# Mutations in a nanobody against an HNH domain-containing protein

The target is an HNH domain-containing protein.

Target sequence: MTDKELDHYNKQQYKKMLAKIKEDSGCVDCGISNHIILDFDHIRDKKYNVSRMIHDGFSWKAIKKEIEKCEVVCANCHRIRTHNRLAG

Starting nanobody, numbered sequentially along the chain: QVQLQESGGGLVQAGGSLRLSCAASGGSSRNAYMAWFRQAPGKAREFAAGIYIRTGTTDYEDSVKGRFTISRDNAKNTMYLQMNSLKPEDTAVYYCAAIRFIFDDNLSDEDAYDYWGKGTQVTVSS

Predicted starting complex, target first:
Amino acid sequence: MTDKELDHYNKQQYKKMLAKIKEDSGCVDCGISNHIILDFDHIRDKKYNVSRMIHDGFSWKAIKKEIEKCEVVCANCHRIRTHNRLAG
Amino acid sequence: QVQLQESGGGLVQAGGSLRLSCAASGGSSRNAYMAWFRQAPGKAREFAAGIYIRTGTTDYEDSVKGRFTISRDNAKNTMYLQMNSLKPEDTAVYYCAAIRFIFDDNLSDEDAYDYWGKGTQVTVSS
């Protein structure tokens, strides 16, 4: 397996792992568990966009640390949270 | 900074029952998995039962299967352990533990858990 093939394989495994983490949590506001519509919403100290970290070649250790600053929310609840933050 | 508070421990005769509660507070997020560990005198702390918070799927150590039932009430952020047919060997300090996100963890390994309660004593007399 070439270095490029190994990198691609690892990125695919990380995407599957993120999907499962999202499904295990579900949306903390409404409970929807379909990972396709679930986001990681930062509740503190955003350093990176979690969805881009895999593409940008971050280690799994770094991705886990960033996830720990988040809650899982669906797109609708995320938009509501964003609105409420601007109002408050 | 999730805080976990156990209650319901005490002294009970063999064959009796106890119900433990673990209330989670202080965090804005739901835990993915919660568990009860127990530590008998002179022994290592060991997994007893665990539950996936979203689905309610449960795991049990063999020695408690059929006697202990773990459950949760998501509206109250509370996990319960119903302990029936108690034996003297169930005597231990029972700890509530929680994980916010399940990465690649061995859920029976205490090192996987982010948050711990102070513990509640269960004593089963003969």

All structures here are modeled, and every effect on binding is a prediction drawn from them rather than a measurement.

## F101V

If F101V is made in the starting nanobody, predicted binding falls sharply. In the parent, meaning the best design so far, the ring of F101 in CDR3 rests against the target's helical residues I21, I67 and E68. The candidate cannot be placed reliably on the target. Valine is also hydrophobic, but is probably too short to fill the same space. The parent is retained.

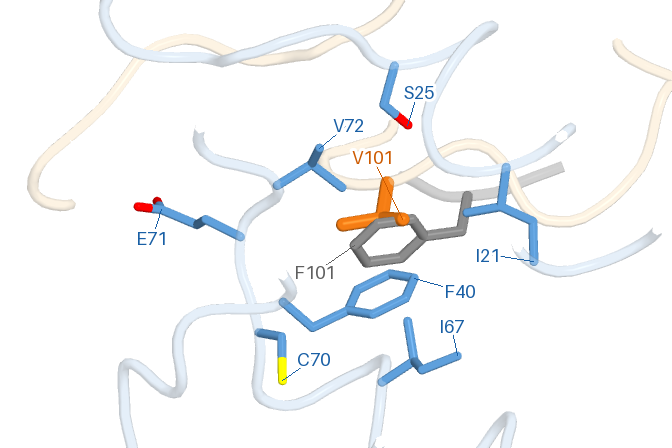
F101V near target I21, I67 and C70, with the old side chain gray, the new one orange and target residues blue. These views use one predicted model apiece and draw its polar contacts as dashes; a bond that most other predictions lack is treated as absent in the text.

## F103M

Once F103M is introduced, the predicted interaction weakens greatly. The parent's F103, also in CDR3, lies against target I21, K64, I67 and E68, whose nonpolar carbons offer a surface for its ring. The methionine candidate has no dependable binding mode, which suggests that a flexible chain cannot replace a flat, rigid ring here. The mutation is dropped.

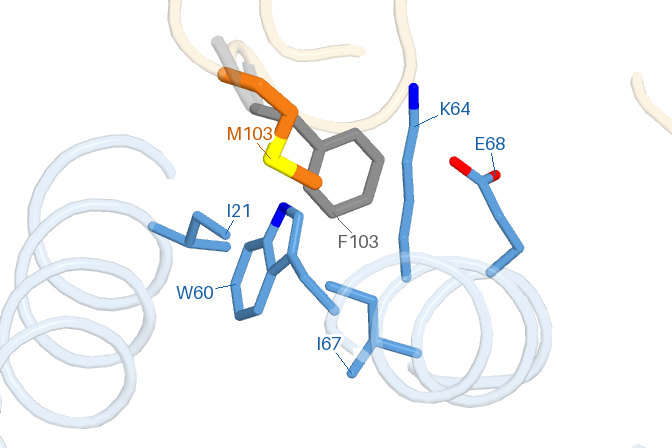
F103M with target I21, W60, K64, I67 and E68.

## S29K, I102N and F103Q

For predicted binding, the combination of S29K, I102N and F103Q is very harmful. In the parent, S29 in CDR1 contacts target E71 and forms a backbone hydrogen bond with it, while I102 only grazes target I21 and D24. The candidate's position is uncertain. Putting polar glutamine in place of the F103 ring is a plausible cause, although the three effects cannot be separated. None is kept.

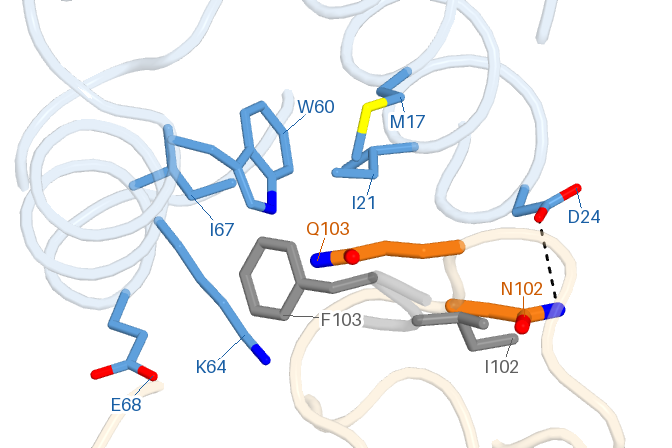
F103Q and I102N near target I21, D24, K64 and I67.

## R100K, F101I and I102V

The form carrying R100K, F101I and I102V is predicted to grip the target far less tightly. The parent's R100 hydrogen-bonds to the backbone of target E68 and C70. Lysine keeps the charge but lacks arginine's broad array of donors, and the other two mutations shrink hydrophobic side chains. Any of these might contribute, as the model yields no reliable complex to inspect. The parent stands.

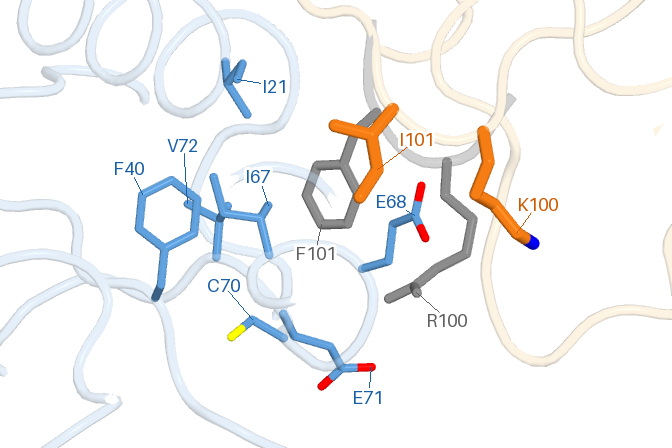
F101I and R100K near target I21, I67, E68 and C70.

## R100E, F103W and D104E

If R100E, F103W and D104E are made together, predicted binding goes down. Glutamate at 100 cannot donate the hydrogen bonds that arginine makes to the target backbone, and tryptophan at 103 demands more room than phenylalanine. The parent's D104 has only marginal contact with target M17. With the candidate's placement unresolved, the responsible mutation remains unknown, and all three are discarded.

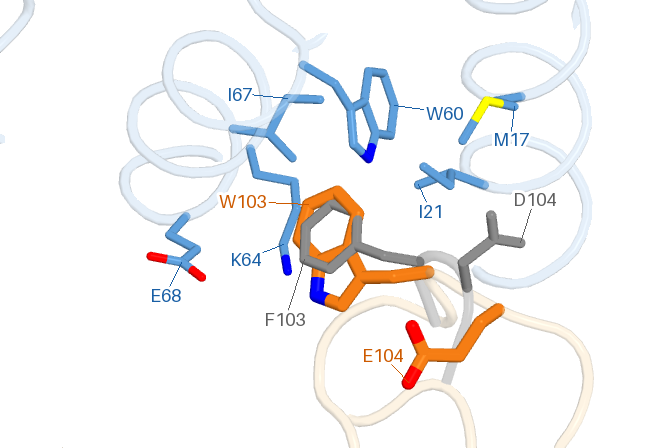
F103W and D104E near target M17, I21, W60 and K64.

## D104F

Once D104F is introduced, the predicted interaction persists essentially unaltered. Where aspartate only brushes target M17, phenylalanine settles against M17, K20 and I21. The added contact brings no clear benefit, so this position appears to contribute little, at least with these two side chains. The parent keeps D104.

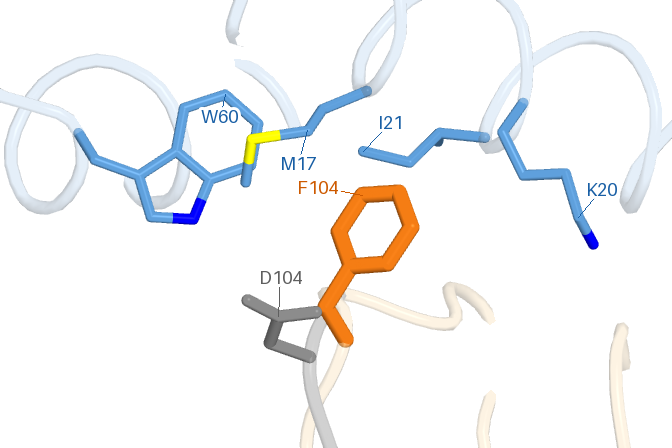
D104F with target M17, K20, I21 and W60.

## R54N and T57S

For predicted binding, the pairing of R54N and T57S in CDR2 is beneficial. The parent's R54 hydrogen-bonds to the backbone of target E23 and to S33, which it also lies against. The shorter asparagine instead sits against target S25 and hydrogen-bonds to the backbone of G31, in a target loop. Neither residue at 57 makes sustained contact, so N54 is the likelier contributor, although this candidate does not isolate it. The double mutant becomes the parent.

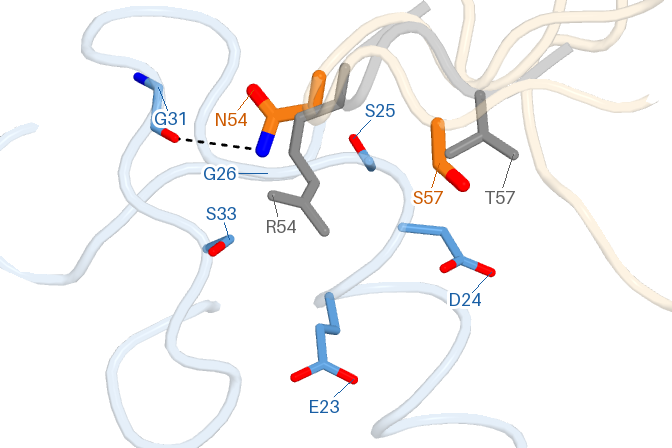
R54N and T57S near target E23, S25, G31 and S33.

## Y52F and F101I

The form carrying Y52F and F101I is predicted to grip the target less tightly. At CDR2 position 52, faint contact with target D24 becomes closer packing, and binder S29 gains contact with target V28. However, F101 touches both target I21 and I67 in this parent, whereas isoleucine retains only I67. That loss would be consistent with F101V, though removal of the Y52 hydroxyl may also matter. Neither mutation is adopted.

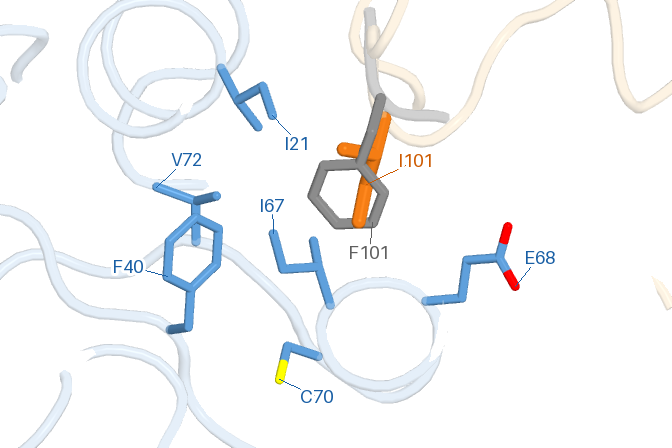
F101I near target I21, F40, I67 and C70.

## S28N, N54D and I102N

If S28N, N54D and I102N are made, predicted binding drops steeply. In the parent, S28 skims target E71, N54 hydrogen-bonds to the G31 backbone, and I102 rests against target D24. No trustworthy arrangement emerges for the candidate. Aspartate at 54 loses the amide donor and brings negative charge near target E23 and D24, while asparagine at 102 gives up nonpolar surface. Either could be costly, and the parent is unchanged.

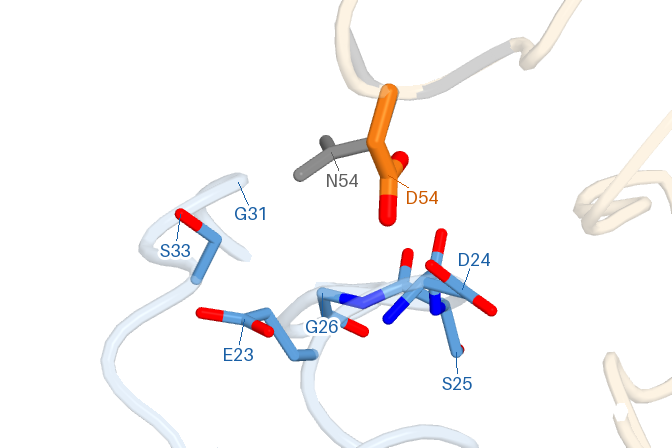
N54D, with the candidate laid onto the parent's pose, near target E23, D24, S25 and G31.

## Y52W and I102L

Once Y52W and I102L are introduced, the predicted interaction weakens greatly. Tryptophan at 52 makes fuller contact with target D24 than tyrosine does. Leucine at 102 gives up isoleucine's contact with D24 and only grazes target K20 and I21. Added bulk at 52 or altered branching at 102 may disturb the fit, but these modest contact changes do not explain so large a decline. Both mutations are dropped.

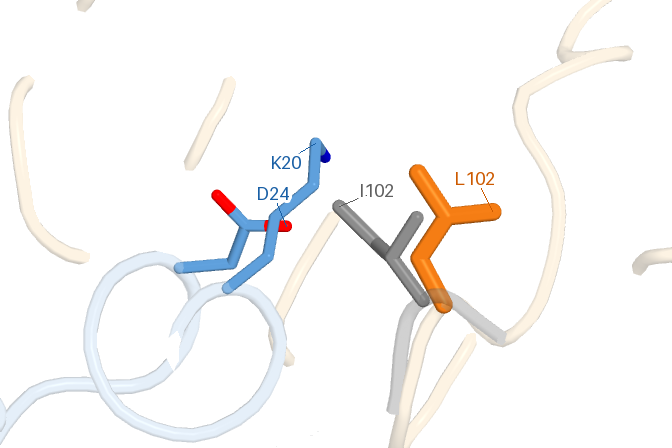
I102L with target K20 and D24.

## A32T

For predicted binding, A32T in CDR1 is beneficial. Alanine scarcely reaches target D24 and S25, at the end of a helix, whereas threonine lies snugly against both. Binder D105 also gains a salt bridge with target K20. The slightly larger side chain probably fills a small gap, and because it is the only mutation, the improvement can be assigned to it. This candidate becomes the parent.

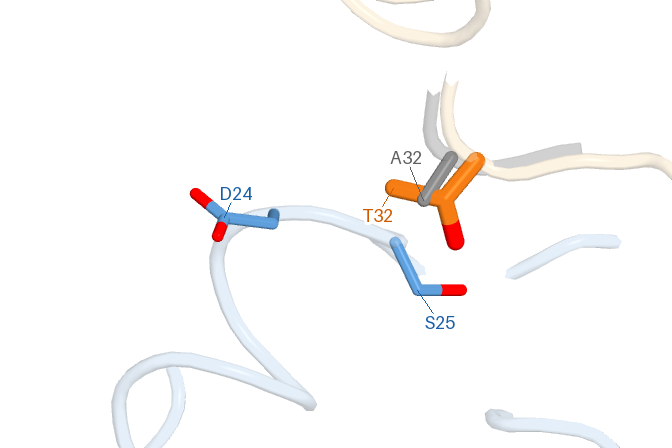
A32T with target D24 and S25.

## S28T, N31P and A112N

The form carrying S28T, N31P and A112N is predicted to grip the target more tightly. The parent's S28 lightly touches target I43 and E71, and threonine keeps only the light contact with E71. Binder positions 31 and 112 make no lasting contact before or after, and the salt bridge between binder D105 and target K20 disappears. The contacts therefore do not explain the gain. Proline might stiffen CDR1 in a useful shape, but this is conjecture. All three mutations are carried forward.

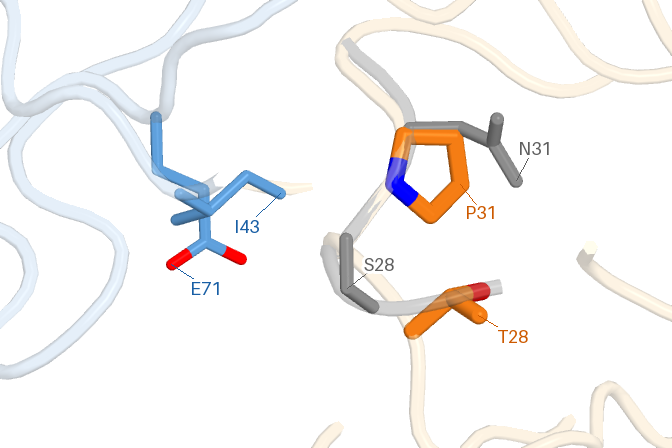
S28T and N31P, with target I43 and E71.

## I53V

If I53V is made, predicted binding stays about the same. Neither isoleucine nor valine at this CDR2 position makes sustained contact with the target, so removing one carbon plausibly leaves the interface undisturbed. The parent keeps I53.

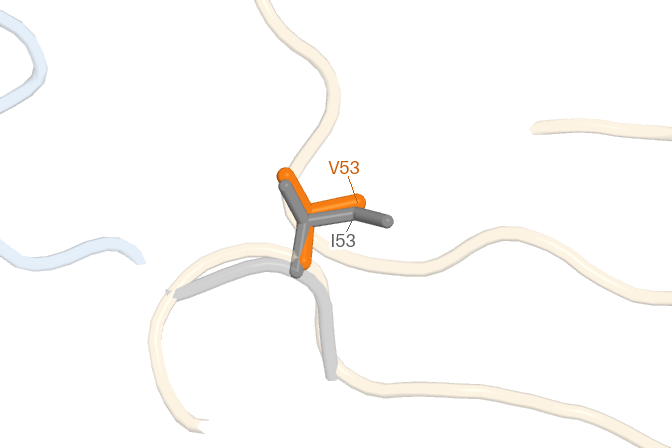
I53V, with no target residue close enough to be drawn.

## N54R

Once N54R is introduced, the predicted interaction weakens. The parent's N54 nestles against target S25 and G31 and hydrogen-bonds to the G31 backbone. Arginine instead reaches the backbone of target E23 and lies against S33. Binder T32 also loses its contact with target S25, and I102 its contact with D24. This isolated reversal supports a role for N54 in the earlier gain, and suggests that the long side chain loosens neighboring contacts. N54 is retained.

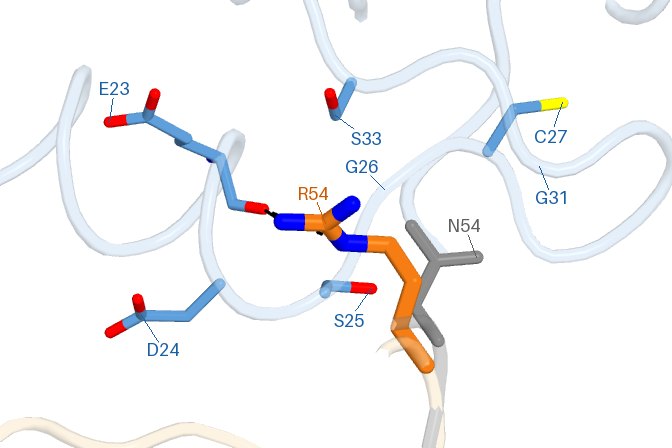
N54R near target E23, S25, G31 and S33.

## N54I and R100F

For predicted binding, the pairing of N54I and R100F is very harmful. Isoleucine at 54 touches target S25, G26 and G31 but loses the hydrogen bond to G31. Phenylalanine at 100 makes no steady contact, forfeiting the bonds to the backbone of target E68 and C70. Binder R30 also loses its hydrogen bond to the target's S25 backbone and its contact with V28.

Binder F101 gains contact with target C70, and binder D105 regains its salt bridge with K20 while approaching the like-charged D24. The lost hydrogen bonds probably outweigh the new contacts, though the cost cannot be divided between the mutations. The parent stands.

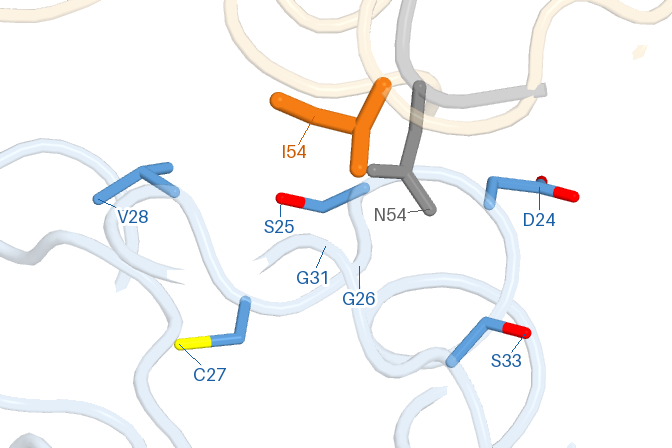
N54I near target S25, G26, V28 and G31.

## S29N and R100Y

The form carrying S29N and R100Y is predicted to grip the target less tightly. Asparagine at 29 still touches target E71 but lacks serine's hydrogen bond to it. Tyrosine at 100 has no persistent contact and does not replace arginine's bonds to the backbone of target E68 and C70. Either loss could account for the decline, and neither mutation is kept.

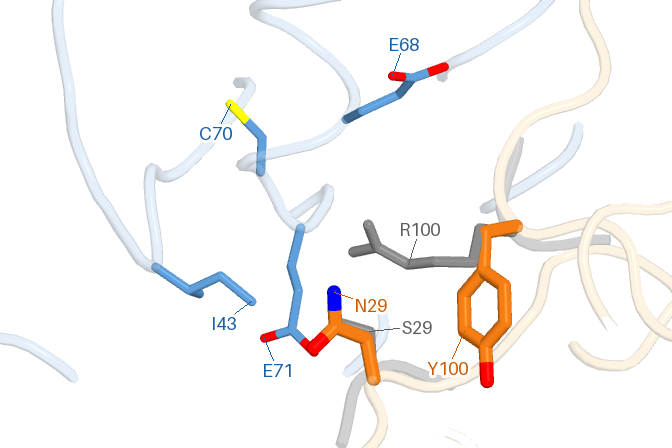
S29N and R100Y with target I43, E68, C70 and E71.

## Final design

The best design overall carries S28T, N31P, A32T, R54N, T57S and A112N. It is predicted to bind far better than the starting nanobody, and its interface is modeled with confidence.

Final sequence: QVQLQESGGGLVQAGGSLRLSCAASGGTSRPTYMAWFRQAPGKAREFAAGIYINTGSTDYEDSVKGRFTISRDNAKNTMYLQMNSLKPEDTAVYYCAAIRFIFDDNLSDEDNYDYWGKGTQVTVSS

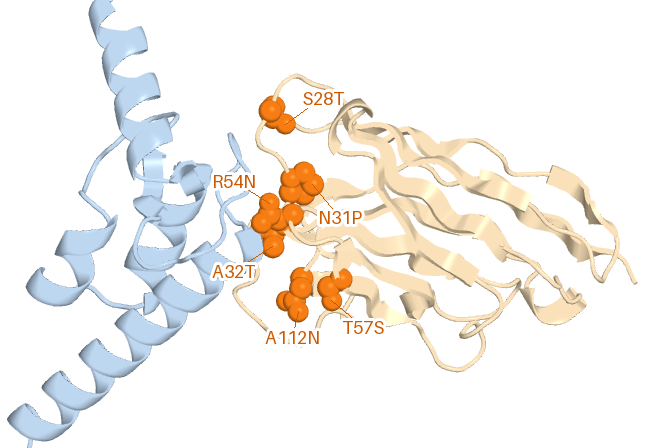
The whole final complex, with the target pale blue, the binder pale orange and side chains that differ from the start as orange spheres.

## What the target wants from a binder

The predictions favor phenylalanine at binder positions 101 and 103, covering the helical surface formed by target I21, K64, I67 and E68. Valine at 101 and methionine at 103 are each very costly alone. Beside them, arginine at 100 appears best suited to bonding with the backbone of target E68 and C70. Every candidate replacing it fares worse, although each carries other mutations.

Around target D24, S25 and G31, the predictions favor compact side chains: threonine at 32 for a close fit, and asparagine at 54 for a backbone hydrogen bond. Binder Y52 and I102 also rest against D24. In CDR1, S29 hydrogen-bonds to target E71, while R30 bonds to the S25 backbone and contacts V28. The set of T28, P31 and N112 is favored for reasons the contacts leave open.

The predictions argue against non-aromatic replacements at 101 and 103, arginine at 54, and combinations that give up the hydrogen bonds of S29, N54 or R100. Extra contact alone, as with F104, offers no expected gain.